# A nanobody against a bacterial four-helix bundle copper-binding protein

We start with a 126-residue nanobody whose three CDR loops rest against the helices and connecting loops of a bacterial four-helix bundle copper-binding protein.

Here is the target: MENTVECIEACVECAQACTACADACLSDDAVAELTKCIRANADCADVCDTARVLSRHTGYDANLTRSVLEACAQACKSCGDECDRHGGMHDHCRICAEACRRCEQACRDLISSLG

And here is the starting binder: EVQLVESGGGLVQPGGSLRLSCAASGRGFSERNGAWYRQAPGKGRELVAGIYSSGSTKYADSVKGRFTISRDNAKNTLYLQMNSLRPEDTAVYYCVANSYISGESYSRDEYGAAYWGQGTLVTVSS

Here is the predicted structure of the unmutated complex.
């Protein structure tokens, strides 16, 4: 229960942070260096939105839920890794990476608690 | 895991030139983006110039045309050539490199971080 609430919150925050980061990257003069970051952020935002499956507490598909969480964890890892390449020159990438790392951990913690 | 050591700072007259160097130790220099930041007394740190692992560069508007960032991957060294120096360029200059490269393990505390040198003082005055 506590892990589920934390995971929902982390995914919502991550989707918003990834959307904002992709937008900031598109407006940057160095956009050509950030194209991989933009794609990773867009993918992560989309996958994190599917975590709404966690709100289905009256009847849920455990296999589907685990698969969604594993995809979210991977998307957050990939996006965090890419954002961390640019955090020294792009504050929006540093901020987004922090949200991605928190969300990745929350997803992995919840996966572990599902046994 | 990466240490950055700046050198080349000093006192110079307006209109003069300095070349800053940043020696990097550790793995993966060529895969990292590098940057120079500066901090004038009483002000926050600001990005002066950056160089991507691809070789592409970016500059703060205040230094365009006067400063040139470069790197030598064989020597693990980042450079900042500063020409036509002005009193407002007076600051402590810091070398910065991104912490992440593929294939390395990172602790939670290392994510989102960049490596910073100790800084080198540049003073521009007559």
């Amino acid at each position: 229960m506590e892990n589920t609430v934390e995971c929902i919150e982390a995914c919502v925050e991550c989707a918003q942070a990834c959307t904002a980061c992709a937008d900031a990257c598109l407006s940057d003069d160095a956009v050509a260096e950030l194209t991989k970051c933009i794609r990773a952020n867009a993918d992560c935002a989309d996958v994190c939105d599917t975590a709404r499956v966690l709100s289905r507490h009256t009847g849920y598909d455990a296999n589907l839920t685990r698969s969604v969480l594993e995809a979210c964890a991977q998307a957050c890892k990939s996006c965090g890794d890419e954002c961390d390449r640019h955090g020294g020159m792009h504050d929006h990438c540093r901020i987004c990476a922090e949200a991605c790392r928190r969300c990745e951990q929350a997803c992995r913690d919840l996966i572990s608690s599902l046994g | 895991e990466v240490q950055l050591v700046e050198s080349g700072g000093g006192l110079v007259q307006p209109g003069g030139s300095l070349r800053l160097s940043c020696a990097a130790s550790g793995r993966g220099f060529s895969e990292r983006n590098g940057a120079w930041y500066r901090q004038a007394p009483g002000k926050g740190r600001e990005l002066v110039a950056g160089i991507y692992s691809s070789g592409s560069t970016k500059y703060a508007d205040s230094v365009k045309g006067r400063f040139t960032i470069s790197r030598d991957n064989a020597k693990n060294t980042l450079y900042l050539q500063m020409n036509s120096l002005r009193p407002e360029d007076t600051a402590v200059y810091y070398c910065v490199a991104n912490s992440y490269i593929s294939g390395e393990s990172y602790s939670r505390d290392e994510y989102g971080a960049a490596y910073w040198g100790q800084g080198t003082l540049v003073t521009v005055s007559s």

Numbering runs sequentially along each chain, not by an antibody scheme. In the binder, CDR1 meets target R85, H86 and M89, CDR2 gathers around target E33, and CDR3 lies across target D81, D84 and R85.

Nothing here is measured: structures and outcomes alike are computational predictions. We compare each design with the best so far, the baseline.

## 1. R108Y

Binder R108, in CDR3, only grazes target R101, R102 and Q105. With R108Y, predicted affinity falls below the baseline. The variant has no reliable pose, and such faint original contacts don't explain the loss. We keep arginine.

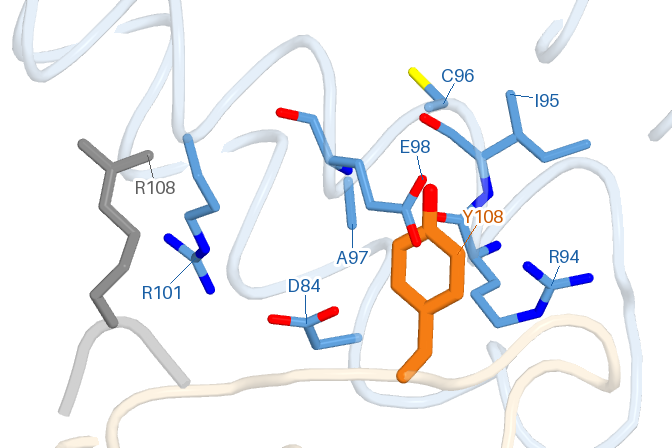
R108Y laid onto the earlier pose, with the old side chain gray, the new one orange, and target residues, including D84, A97 and R101, blue. These views use one predicted model apiece and draw its polar contacts as dashes; the text follows the consensus of the predictions, so the two can differ.

## 2. Y100K

Binder Y100, also in CDR3, hydrogen-bonds to target D81 and lies against D81, D84 and R85. The Y100K form is predicted to perform worse than the baseline. It cannot be placed with confidence. Lysine might suit the aspartates, but perhaps sits poorly beside target R85. Tyrosine stays.

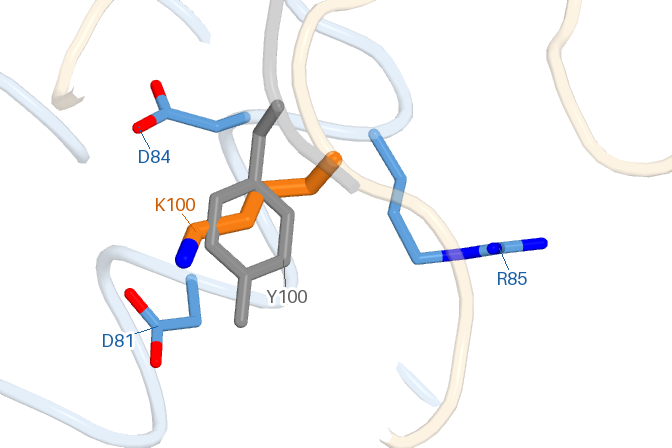
Y100K with target D81, D84 and R85.

## 3. G34M

Binder G34, in CDR1, makes only glancing contact with target M89. In the prediction, G34M looks like a better binder than the baseline.

Methionine hardly reaches M89 either. Elsewhere, binder Y37 now packs against target G88 and binder K58 against target M89, while binder A35 loses its M89 contact. The benefit may be indirect, with methionine adjusting how its neighbours sit. We carry G34M forward.

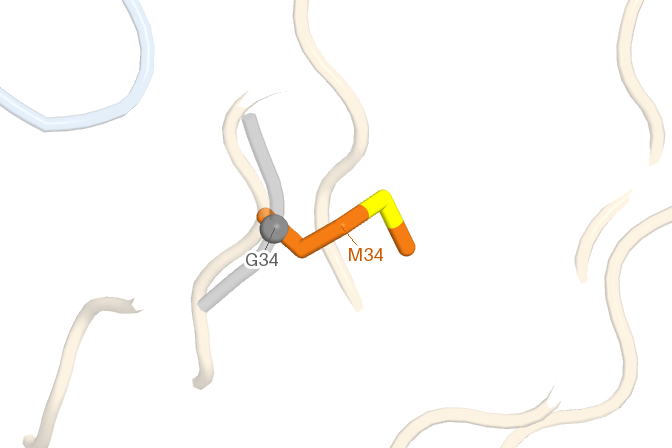
G34M, with no target residue near enough to draw.

## 4. Y52N

Binder Y52, in CDR2, rests against target A30, E33 and M89 and hydrogen-bonds to H90. The model says Y52N greatly weakens the interface. No dependable pose emerges. Asparagine is probably too short to replace a ring that offers both a broad packing surface and a distant hydroxyl. We keep Y52.

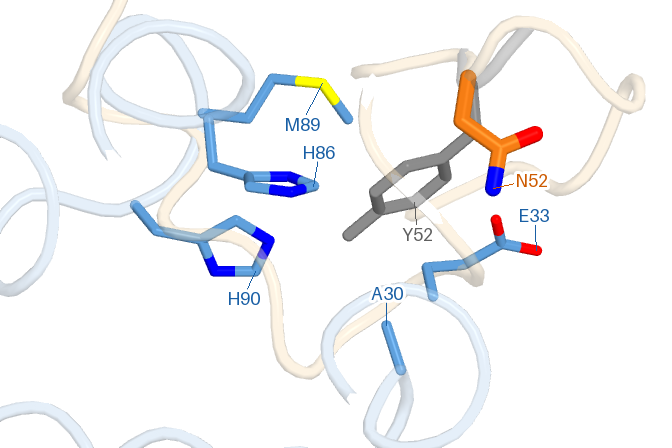
Y52N laid onto the earlier pose, with target A30, E33, H86, M89 and H90.

## 5. Y106D

Binder Y106, in CDR3, just brushes target D81. Putting Y106D in the binder strengthens predicted binding.

The aspartate finds no consistent partner. Binder I101 gains packing against target R85, and binder R108 approaches the similarly charged target K77. These contacts don't clearly explain the gain, though the loop may settle differently. Our baseline becomes G34M+Y106D.

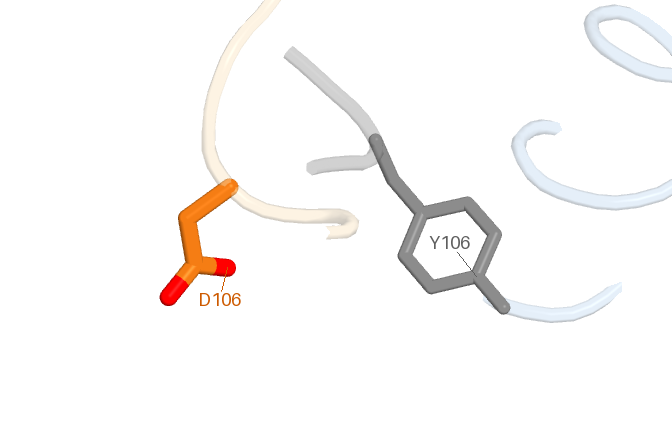
Y106D, with the old binder laid onto the new pose and no target residue near enough to draw.

## 6. M34W

Now take binder M34, at the fringe of target M89, and make it tryptophan. With M34W, predicted affinity drops far below the baseline.

Tryptophan still only skims M89, but binder N98 loses its packing against target H86 and its hydrogen bonds to the G87 and G88 backbone. The bulky ring plausibly disturbs neighbours that flexible methionine accommodates. Methionine stays.

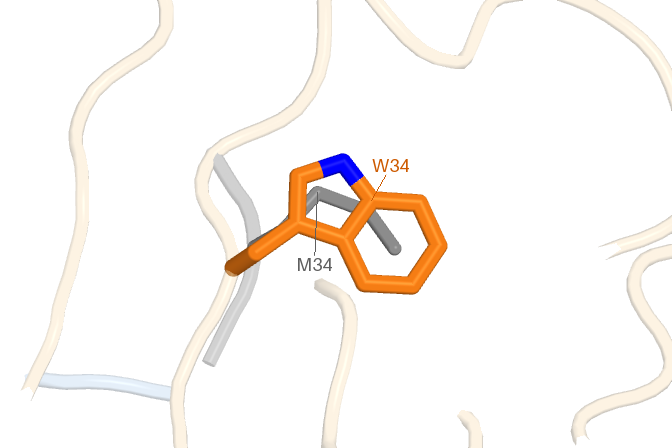
M34W, with no target residue within drawing range.

## 7. N98S+Y100A

In this baseline, binder N98 in CDR3 lies against target R85 and H86 and hydrogen-bonds to the G87 and G88 backbone. Binder Y100 now only grazes target R85. The N98S+Y100A form is predicted to perform far worse than the baseline.

Its pose is uncertain. Shrinking both side chains may remove too much support, but we can't assign the loss to either. We keep neither change.

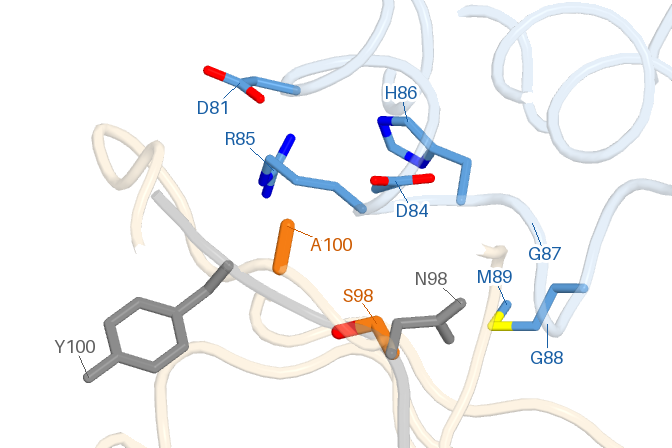
N98S+Y100A with target D81 and the stretch from D84 to M89.

## 8. N33E+N98S

Here the same change to binder N98, which contacts target R85 through G88, comes with one in CDR1. Binder N33 hydrogen-bonds to target H86 and the R85 backbone, and touches M89. As modelled, N33E+N98S looks like neither a better nor a worse binder than the baseline.

The new glutamate bonds to target H86 and packs against H86 and M89, while the serine retains only the R85 packing. So N98S is tolerable in this company, though compensation is possible. The baseline stands.

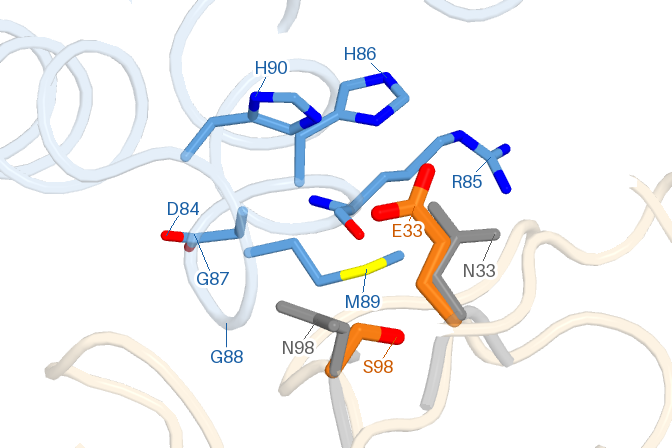
N33E+N98S with target residues D84 through H90.

## 9. N33G

What about removing the side chain of binder N33, which engages target R85, H86 and M89? The model says N33G severely weakens the interface. There is no trustworthy pose to inspect. Asparagine and glutamate both hydrogen-bond to H86, so a polar side chain may matter here, and glycine may also loosen CDR1. We keep N33.

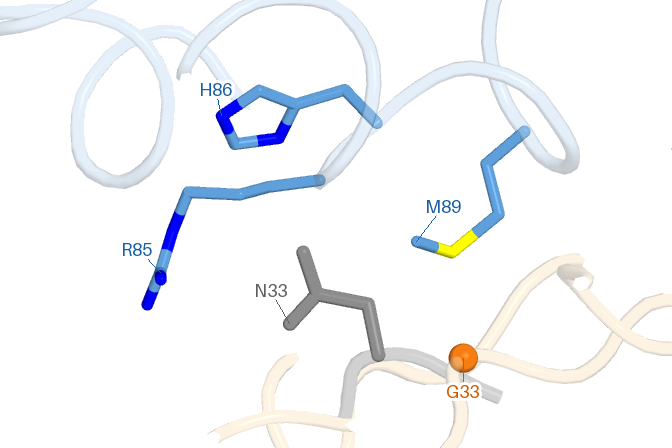
N33G with target R85, H86 and M89.

## 10. S54M+Y100G

Binder S54 hydrogen-bonds to target E33, while binder Y100 lightly touches target R85. Putting S54M+Y100G in the binder leaves predicted binding about as it is.

The pose shifts. Methionine scarcely meets target E33, and the glycine backbone bonds to target R85. Binder R108 gains a salt bridge to target D84, while binder N98 and S99 lose bonds to the target backbone. Gains may offset losses, and the ring at position 100 appears dispensable in this setting. We carry neither change forward.

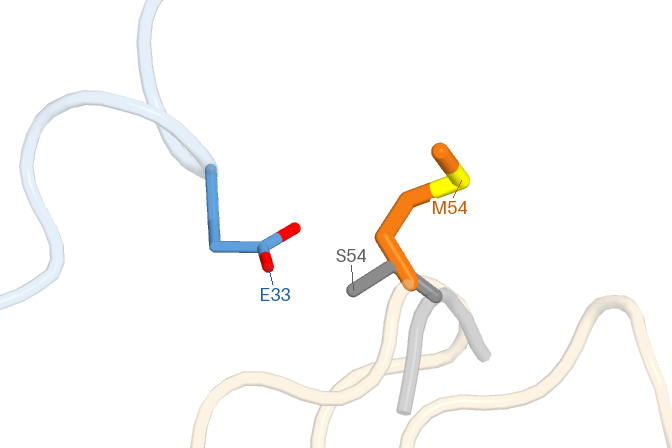
S54M with target E33.

## 11. M34L+S54H

This design changes binder M34, marginally in contact with target M89, and binder S54, hydrogen-bonded to target E33. With M34L+S54H, computed affinity ends up far below the baseline.

No convincing pose appears. Branched leucine might fit poorly, or histidine might crowd target E33, but the pair doesn't tell us which. The baseline stays.

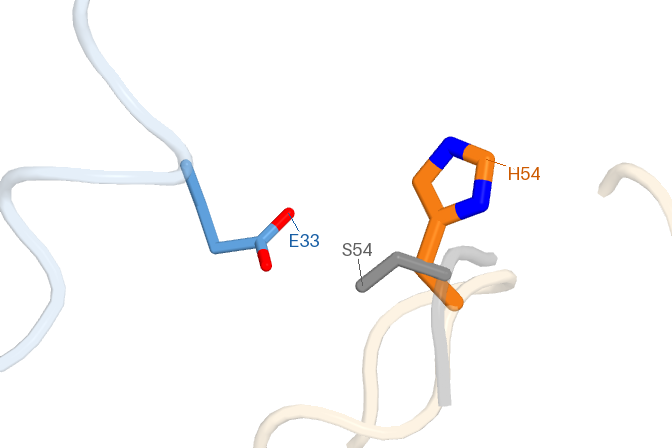
S54H with target E33.

## 12. N98M+I101G

Binder N98 contacts target R85 through G88, and binder I101 leans on target D81 and R85. The N98M+I101G form is predicted to perform better than the baseline.

Methionine trades hydrogen bonds for packing across target R85, H86, G88 and M89, while glycine makes no lasting contact. Binder K58 gains a bond to the target M89 backbone, and binder R108 a salt bridge to target D84. Broader packing and a more flexible loop could both help, but neither change is tested alone. Both join the baseline.

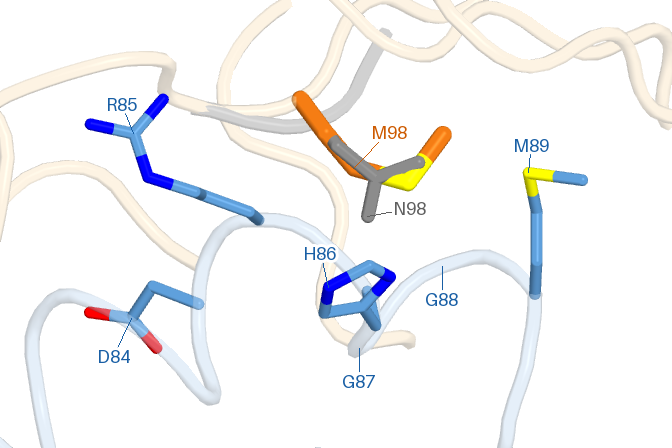
N98M with target residues D84 through M89.

## 13. S99R

Binder S99, in CDR3, sits against target D84. In the prediction, S99R looks about as good a binder as the baseline.

Arginine adds a salt bridge to D84, but comes near the positive target R101, while binder D106 approaches the negative D84. Attraction and repulsion may cancel. We keep serine.

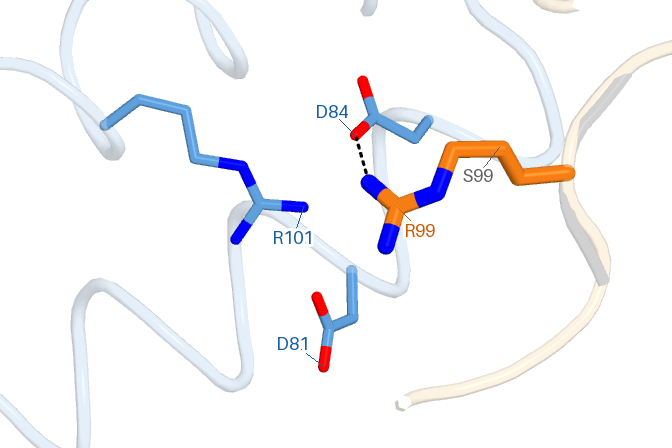
S99R with target D81, D84 and R101.

## 14. R108Y

Binder R108 now forms a salt bridge with target D84, bonds to the A97 backbone, and lies against R101 despite their like charges. The model says R108Y weakens this interface. Tyrosine merely brushes D84, so losing the salt bridge and backbone bond is a likely cause here. Arginine stays.

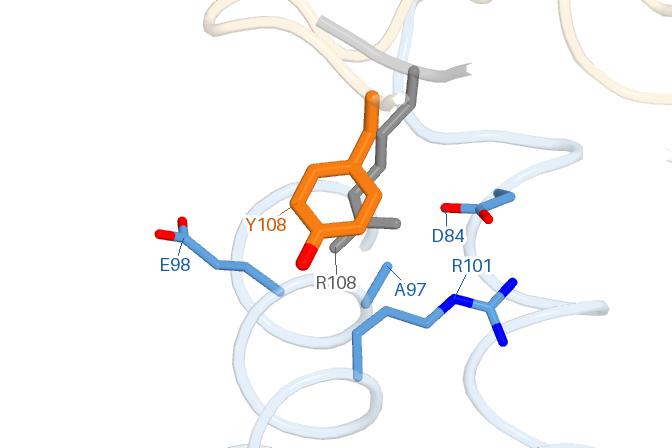
R108Y with target D84, A97, E98 and R101.

## 15. K58Q

Binder K58, in CDR2, packs against target M89 and hydrogen-bonds to its backbone. Putting K58Q in the binder weakens predicted binding.

Glutamine preserves both interactions, so the contacts don't explain the result. Charge may matter, since this lysine pairs with target D28 in the starting design. We keep K58.

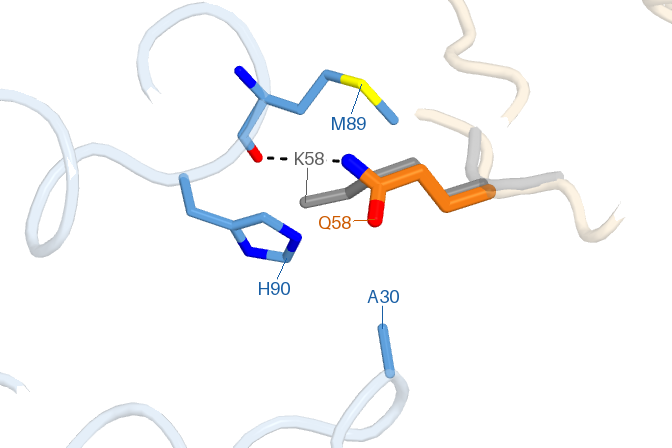
K58Q with target A30, M89 and H90.

## What this target wants from a binder

The best design is G34M+N98M+I101G+Y106D. It is predicted to bind far better than the start, and its interface is modelled with confidence.

Here is its sequence: EVQLVESGGGLVQPGGSLRLSCAASGRGFSERNMAWYRQAPGKGRELVAGIYSSGSTKYADSVKGRFTISRDNAKNTLYLQMNSLRPEDTAVYYCVAMSYGSGESDSRDEYGAAYWGQGTLVTVSS

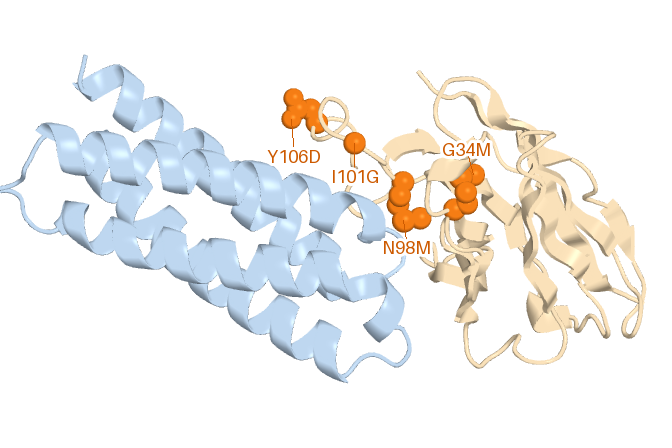
The whole final complex, with the target pale blue, the binder pale orange, and side chains that differ from the start as orange spheres.

The predictions favor a binder that surrounds target R85 through H90. That means a hydrogen-bonding side chain at binder position 33, tyrosine at 52 and lysine at 58. Framework Y37, never varied, holds target G88, while binder S54 and S56 offer small hydroxyl side chains to target E33.

In CDR3, they favor methionine at 98 together with glycine at 101, aspartate over tyrosine at 106, and arginine at 108 facing target D84. At binder position 34, they prefer methionine, apparently for indirect support.

They argue against glycine at binder position 33, tryptophan at 34, asparagine at 52, lysine at 100, and the neutral replacements tried at 58 and 108. The pairs N98S+Y100A and M34L+S54H are also disfavored.